This site poses a mixed chemical problem: its strands expose leucine, phenylalanine and isoleucine side chains close to an arginine, a histidine and several acids. A binder has to cover the nonpolar surface while accommodating charges of both signs. The target is a SWIM-type domain-containing protein, and the binder is a 126-residue nanobody.

Target sequence: MVKLKVSSQVRRKGYTIFKSNGVKIALETNERIHFNVKGENEEHFVIFDKKRKKFSCDCQFFALHEKPCSHIYAAYLFLKSSKRL

Starting nanobody: QVQLQESGGGLVQAGGSLRLSCAASGGTYSVPTMAWFRQAPGKAREFAAGISWRTGRTDYEDSVKGRFTISRDNAKNTMYLQMNSLKPEDTAVYYCAASPVELPRLRVPQEFYDYWGKGTQVTVSS

This is the structural model for those sequences.
Amino acid sequence: MVKLKVSSQVRRKGYTIFKSNGVKIALETNERIHFNVKGENEEHFVIFDKKRKKFSCDCQFFALHEKPCSHIYAAYLFLKSSKRL
Amino acid sequence: QVQLQESGGGLVQAGGSLRLSCAASGGTYSVPTMAWFRQAPGKAREFAAGISWRTGRTDYEDSVKGRFTISRDNAKNTMYLQMNSLKPEDTAVYYCAASPVELPRLRVPQEFYDYWGKGTQVTVSS
């Protein structure tokens, strides 16, 4: 089971993005799910690796910290709500 | 599964030129985004050049701008990297990479590219 440990701020921001329909699947392959996720200034790209059960995001927060950002959390909620996790 | 095969690597003297090729075949997905990454000895694999077929945009790592040119031949499903004015610092294994999605930014970490070739060695002697 995939679980994301995030701060309350990341959780709240991610939930807001998800609830406002800010998460869309751009393409799903056998190996990965590609998401477009709305951000404050621009759209961000999130990937979920199905085999490793890992998310990545192209945003600066993820690049610097390698920790789940609000965009990843939103994609996580999308997958969880769809019973795909 | 999309398969990528690089060719054109080799040994060249500083100041010389090489042209790398990446042939794409197989798979059920188009690959509108392609790139070259390189990995120097003891270093991480890093973006060198990228191209979007949908928009025609290109991007380059700063140290190769003006010397490297990325291009694509639609008829052959082949991407090229023309490397001019080569320096010893360009010595690396060069990897072809592709994404089945139109990436909003080309210069992104390797994780955002789904398909990879095995790499071709480029060695630039002084």
């Amino acid at each position: 089971m995939v679980k994301l440990k995030v701060s309350s701020q990341v959780r709240r921001k991610g939930y807001t993005i998800f609830k406002s329909n800010g998460v869309k699947i751009a393409l799903e392959t056998n190996e990965r799910i590609h998401f477009n996720v709305k951000g404050e200034n621009e759209e961000h790209f999130v990937i979920f690796d199905k085999k490793r059960k890992k998310f990545s995001c192209d945003c600066q927060f993820f690049a610097l910290h390698e920790k789940p950002c609000s965009h990843i959390y939103a994609a996580y909620l999308f997958l969880k709500s769809s019973k795909r996790l | 599964q999309v398969q990528l095969q690089e060719s054109g690597g080799g040994l060249v003297q500083a100041g010389g030129s090489l042209r790398l090729s990446c042939a794409a075949s197989g798979g059920t997905y188009s690959v509108p985004t392609m790139a070259w990454f390189r990995q120097a000895p003891g270093k991480a694999r890093e973006f060198a050049a990228g191209i979007s077929w949908r928009t025609g945009r290109t991007d380059y790592e700063d140290s190769v701008k003006g010397r490297f040119t990325i291009s694509r031949d639609n008829a052959k499903n082949t991407m090229y990297l023309q490397m001019n004015s080569l320096k010893p610092e360009d010595t690396a294994v060069y990897y072809c990479a592709a994404s089945p999605v139109e990436l909003p930014r080309l210069r992104v970490p390797q994780e955002f590219y789904d398909y990879w070739g095995k790499g071709t060695q480029v060695t630039v002697s002084s």

Residues are numbered sequentially along each chain, not by an antibody convention. Every structure and effect described here comes from a computational assessment of the interface, not from measurement. Each candidate is built on and compared with the template, the best design so far, and every substitution is in the binder.

## Candidate 1: E102D

E102 sits in CDR3 and has no stable contact with the target. The predicted effect of shortening it to aspartate is inconsequential, so the template stays. D102 also finds no partner, and although binder F112 adds a contact with target V46, this brings no clear benefit.

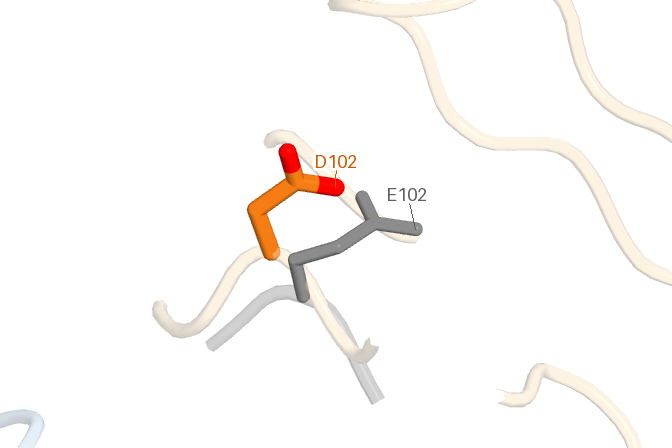
E102D, with no target residue near enough to draw; close-ups show the old side chain in gray, the new one in orange and target residues in blue. These views use one predicted model apiece and draw its polar contacts as dashes; only those that persist from model to model count as bonds in the text.

## Candidate 2: D114Q

D114, in CDR3, lies against target R32, forms a salt bridge with it and hydrogen-bonds to target H34. Following D114Q, predicted binding is sharply reduced, and the model cannot place the binder reliably. Glutamine is longer and neutral, so it probably fails to replace the charge pair.

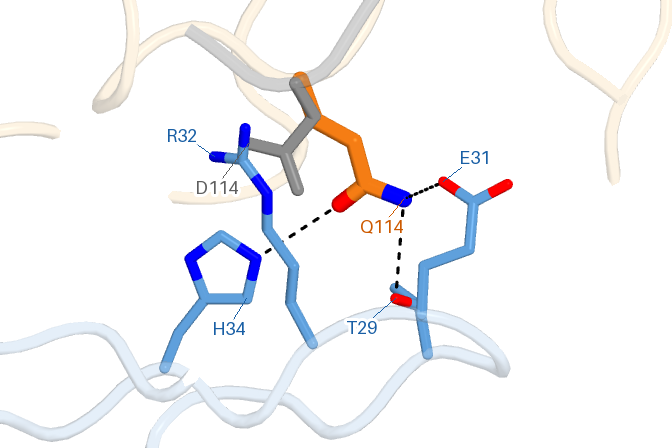
D114Q with target T29, E31, R32 and H34.

## Candidate 3: P104L+R105Y

In CDR3, P104 rests on target F45, while R105 forms salt bridges with target E42 and D58. The model indicates severely impaired binding for P104L+R105Y. No dependable pose emerges. Losing the positive charge between two acids is a plausible cause, though the leucine may contribute.

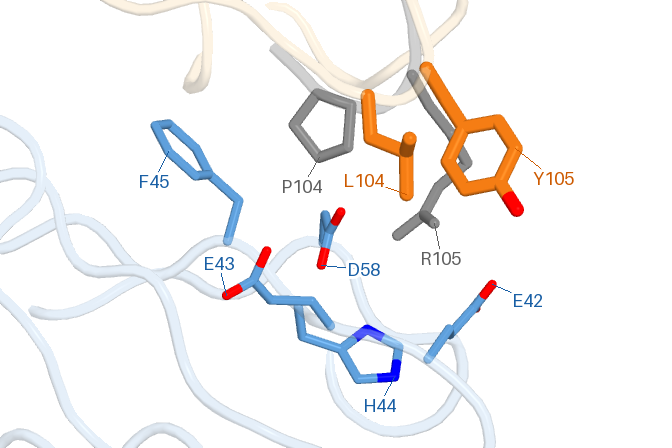
P104L+R105Y laid onto the template's pose, with target E42, E43, H44, F45 and D58.

## Candidate 4: Y29F+V108P

Binder Y29, in CDR1, leans on target T29, and V108, in CDR3, just grazes target D58. Predicted affinity after Y29F+V108P is reduced, and the binding geometry becomes uncertain. Either the missing hydroxyl or a proline constraining the loop could be responsible.

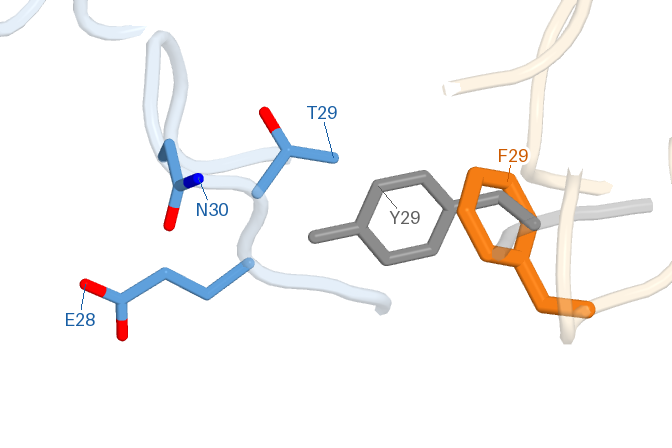
The Y29F substitution with target E28, T29 and N30.

## Candidate 5: F112Y

F112, in CDR3, nestles among target F45, I47, S56, C57 and D58. The computed affinity conferred by F112Y trails far behind the template's. The model finds no convincing placement. Since tyrosine adds only a hydroxyl, the likely explanation is that this niche lacks room or a polar partner for it.

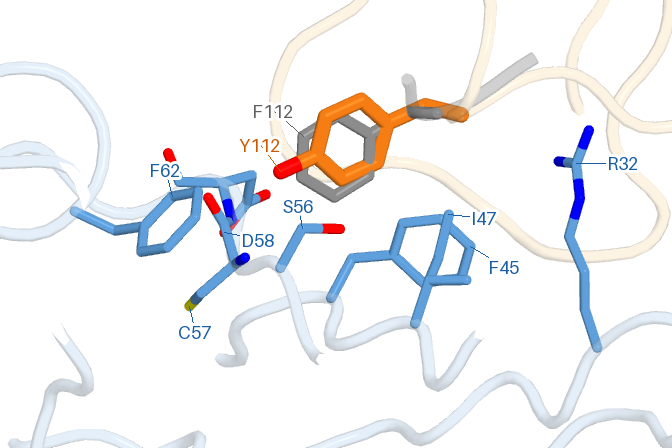
F112Y with target R32, F45, I47, S56, C57, D58 and F62.

## Candidate 6: F112L+Y113L

This pair replaces the F112 ring in its niche and the neighboring Y113, which only brushes target R32. With both leucines installed, the nanobody is expected to be a far inferior binder, and its pose is unresolved. Leucine may fill the niche less well than a flat ring, but the two substitutions cannot be separated.

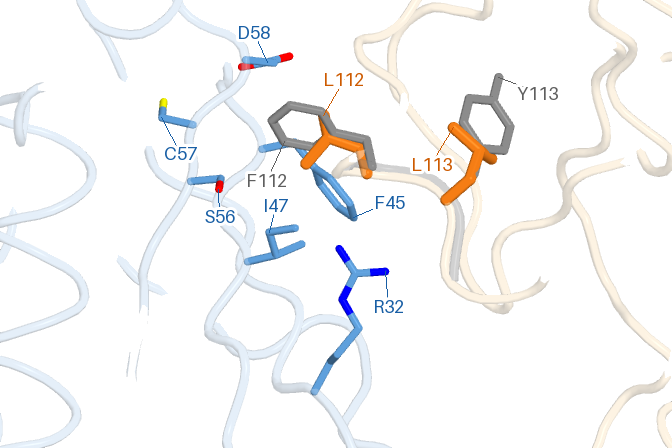
F112L+Y113L laid onto the template's pose, with target R32, F45, I47, S56, C57 and D58.

## Candidate 7: P100S

P100, early in CDR3, sits against target L27 and H34. The computed verdict on P100S is strongly detrimental, with no trustworthy complex. Serine gives up both a nonpolar ring and a backbone constraint, and either may be needed to seat the loop over L27.

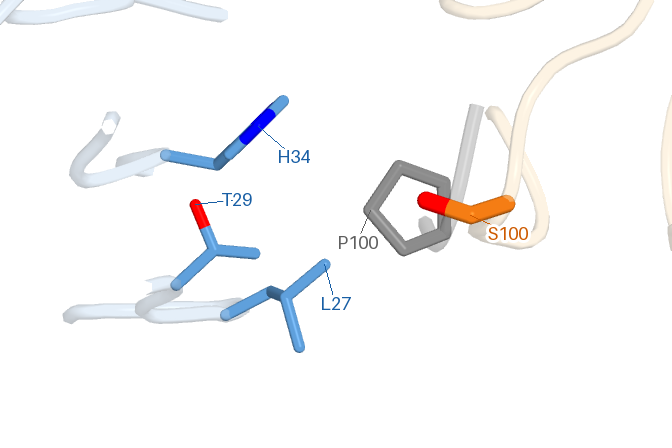
P100S with target L27, T29 and H34.

## Candidate 8: R105I

Here R105, the partner of target E42 and D58, changes alone. Following R105I, modelled binding falls steeply, and the binder has no well-defined position. Isoleucine cannot pair with either acid. Together with the earlier tyrosine variant, this suggests that hydrophobic bulk is no replacement for the charge.

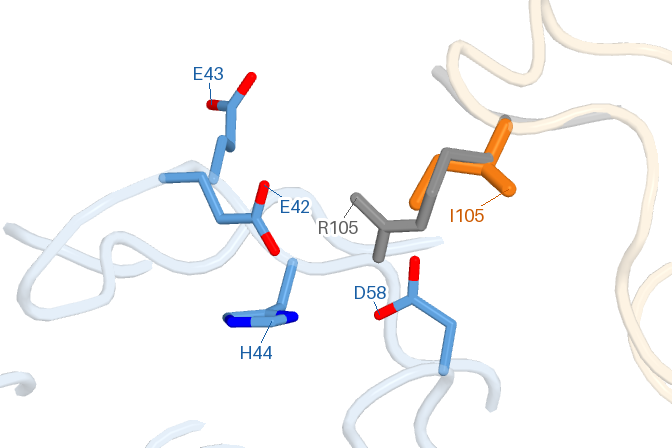
R105I laid onto the template's pose, with target E42, E43, H44 and D58.

## Candidate 9: Y113E

Y113 has only marginal contact with target R32. For Y113E, the model reports greatly impaired binding and no reliable pose. So light a contact does not explain the loss. The ring may support the shape of CDR3, or an extra acid beside binder E111 and D114 may be unfavorable.

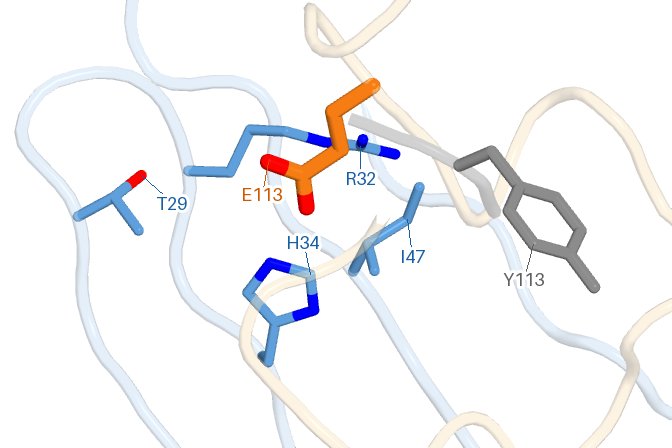
Y113E laid onto the template's pose, with target T29, R32, H34 and I47.

## Candidate 10: E111I

E111, in CDR3, hydrogen-bonds to target R32 through its own backbone. Predicted affinity after E111I is improved, and this candidate becomes the template. I111 keeps the backbone bond and adds no contact, so the contacts leave the gain unexplained. A nonpolar side chain may simply suit the surroundings of target I47 better than an acid.

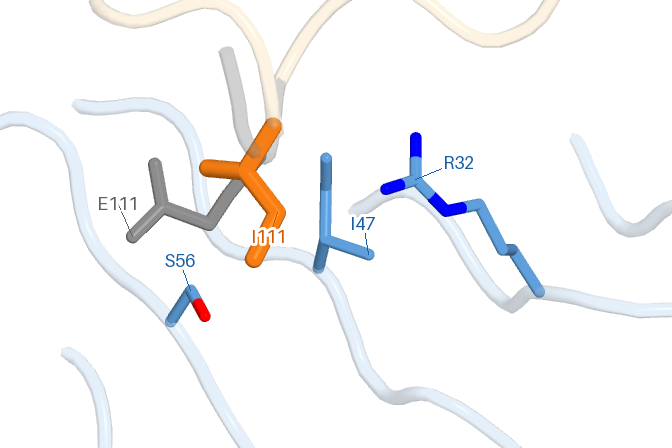
E111I with target R32, I47 and S56.

## Candidate 11: F112Y+Y113L

On the template carrying I111, these substitutions alter the F112 ring beside target F45 and I47, and Y113 at the fringe of target R32. The predicted affinity conferred by the pair falls far short of the template's, and docking is uncertain. F112Y alone was damaging earlier, so the effect of Y113L remains unknown.

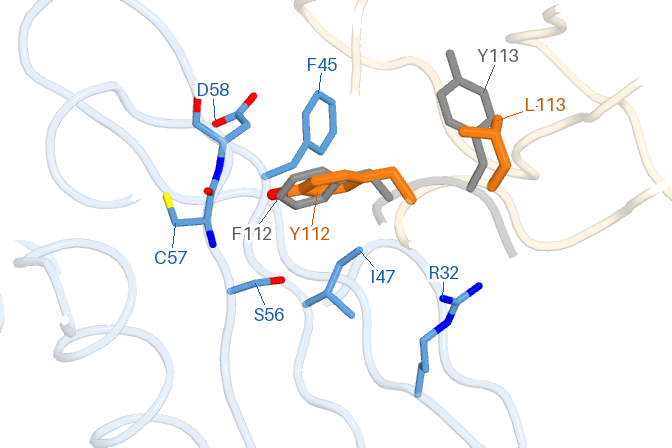
F112Y+Y113L with target R32, F45, I47, S56, C57 and D58.

## Candidate 12: D114N

D114 engages target R32 and H34, and asparagine is its neutral counterpart of nearly the same size. With D114N installed, the nanobody is predicted to be a much poorer binder. No credible pose remains. Both amides fare badly, which points to the negative charge as the feature that matters.

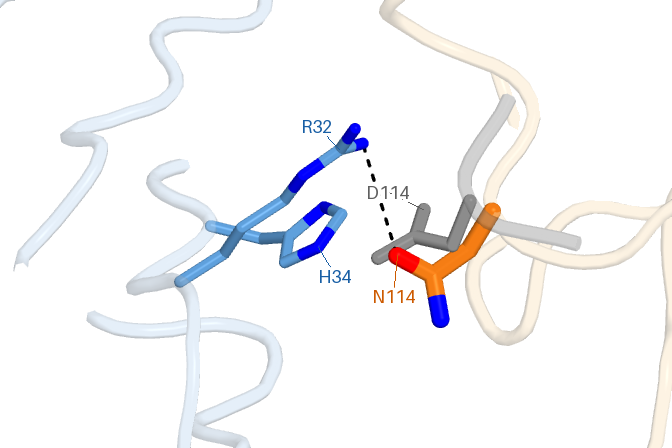
D114N with target R32 and H34.

## Candidate 13: P104S

P104, whose ring rests on target F45, now changes without its neighbor. The computed verdict on P104S is strongly beneficial, and it joins E111I in the template.

S104 itself only skims target E43 and F45, but contacts shift around it. Binder R105 now lies against F45, I111 reaches target I47, and F112 gains target V46 while leaving S56. Binder P100 loses target H34. Removing the proline probably lets CDR3 settle into a better overall fit.

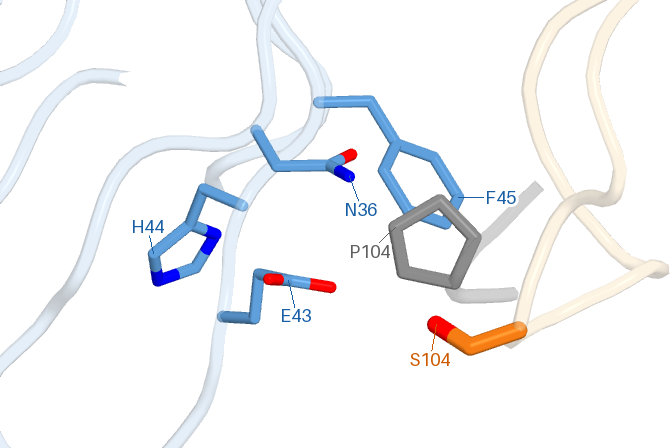
P104S with target N36, E43, H44 and F45.

## Candidate 14: Y29E+F112Y

In this template, binder Y29 touches target T29 and hydrogen-bonds to the backbone of target N30. F112 contacts target F45, V46, I47, C57 and D58. Following Y29E+F112Y, predicted binding is greatly reduced and the pose is indeterminate. The loss matches the other Y112 variants, so it says little about glutamate in CDR1.

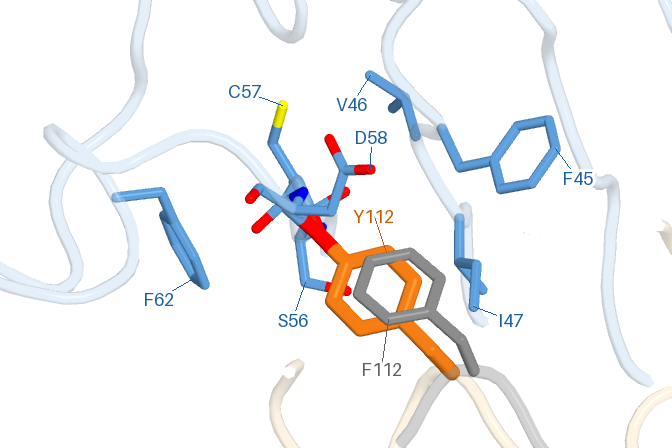
The F112Y substitution with target F45, V46, I47, S56, C57, D58 and F62.

## Candidate 15: R105I

Besides bridging target E42 and D58, R105 now hydrogen-bonds to the backbone of target E43 and lies along F45. The model's output for R105I in this setting is heavily impaired binding, without a settled pose. Isoleucine could offer nonpolar contact, but the arginine's polar interactions appear to be needed with either residue at binder position 104.

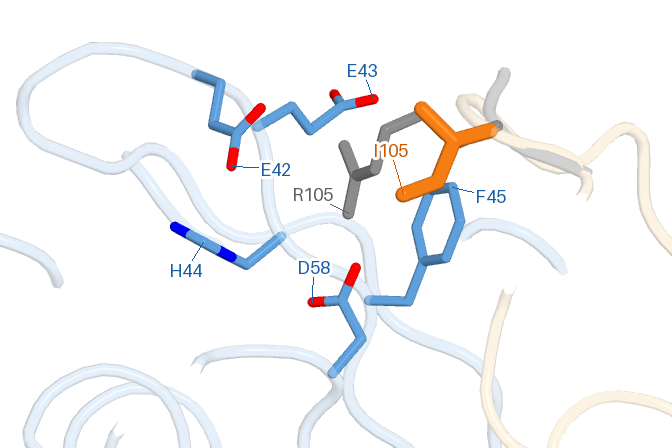
R105I laid onto the template's pose, with target E42, E43, H44, F45 and D58.

## Candidate 16: P100D+L103I

In CDR3, P100 covers target L27 and L103 covers target F45. Computed affinity after P100D+L103I is much reduced, and the binder cannot be placed with confidence. Replacing proline with a polar residue beside L27 may again be the problem, though isoleucine's branching could also disturb the fit on F45.

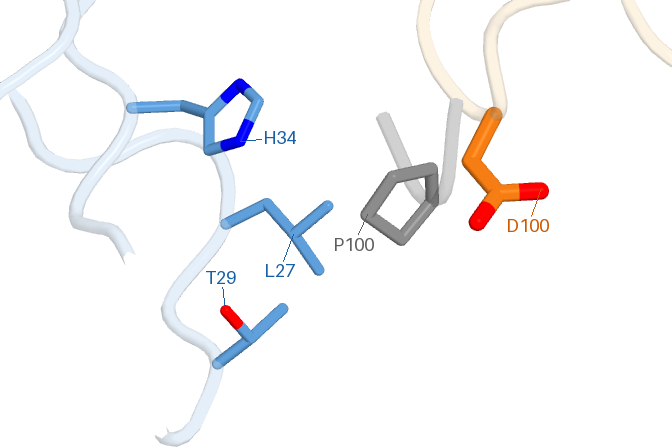
The P100D substitution with target L27, T29 and H34.

## Candidate 17: V31T+W53M

Neither binder V31, in CDR1, nor W53, in CDR2, maintains contact with the target. The predicted affinity conferred by V31T+W53M exceeds the template's, and both substitutions are carried forward. The new residues also stay clear of the target, so contacts cannot account for the gain. An indirect effect on loop shape is possible, and neither substitution can be credited alone.

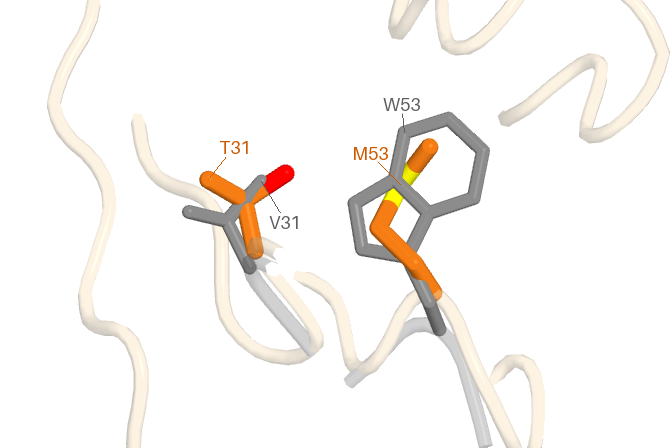
V31T+W53M, with no target residue near enough to draw.

## Candidate 18: Y29H+P100Q

Binder Y29 contacts target T29 and the N30 backbone, while P100 meets target L27. With Y29H+P100Q installed, the nanobody is expected to bind far more weakly. H29 loses steady contact with the target, though Q100 still touches L27. Binder S104 gains a hydrogen bond to target E43, but D114 no longer packs against target R32. The lost CDR1 contact and a less constrained CDR3 may both contribute.

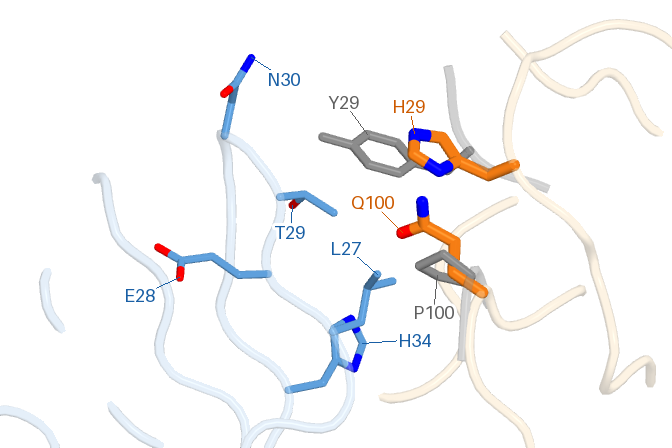
Y29H+P100Q with target L27, E28, T29, N30 and H34.

## Candidate 19: V101G

V101, in CDR3, fits against target A26, L27 and H34. The modelled effect of V101G is highly detrimental. Glycine keeps only a faint contact with L27, and binder I111 loses target I47. Removing the side chain probably uncovers nonpolar surface and loosens the rest of the loop.

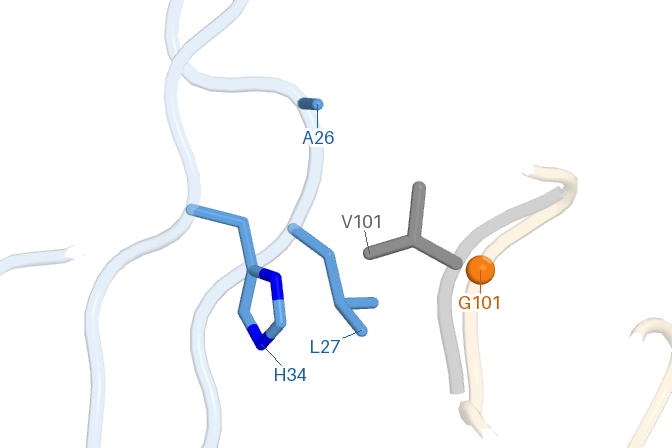
V101G with target A26, L27 and H34.

## The resulting design

The best design is candidate 17, which carries V31T+W53M+P104S+E111I. Its interface is modelled with confidence, and it is predicted to bind far better than the starting nanobody.

Final sequence: QVQLQESGGGLVQAGGSLRLSCAASGGTYSTPTMAWFRQAPGKAREFAAGISMRTGRTDYEDSVKGRFTISRDNAKNTMYLQMNSLKPEDTAVYYCAASPVELSRLRVPQIFYDYWGKGTQVTVSS

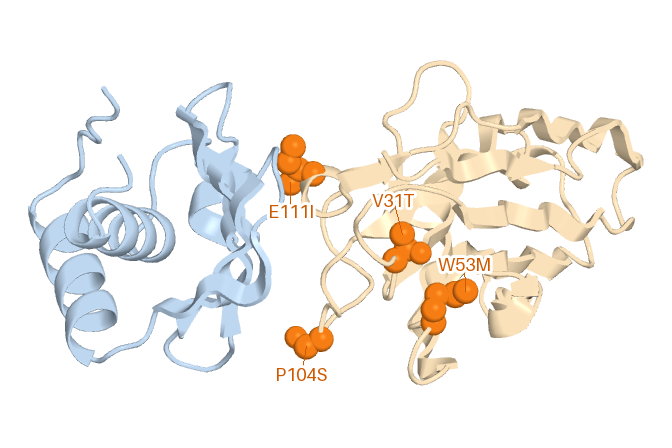
The whole final complex, with the target in pale blue, the binder in pale orange and side chains that differ from the start as orange spheres.

## What this target wants

The predictions favor an interface carried by CDR3, with nonpolar packing flanked by matched charges. Binder F112 belongs in the niche formed by target F45, V46, I47, C57 and D58. P100 and V101 cover the patch around target L27, while L103 and V108 lie on F45. The charged positions call for arginine at binder 105, facing target E42 and D58, and aspartate at 114, facing target R32 and H34. Y29 adds a CDR1 contact at target T29 and N30, although it is never varied alone.

The modelled gains come from positions with modest or no direct contact: serine at binder 104, isoleucine at 111, and T31 with M53 as a pair. The predictions argue against neutralizing R105 or D114, adding a hydroxyl to F112, making position 100 polar, stripping the side chain from V101, or putting an acid in place of Y113.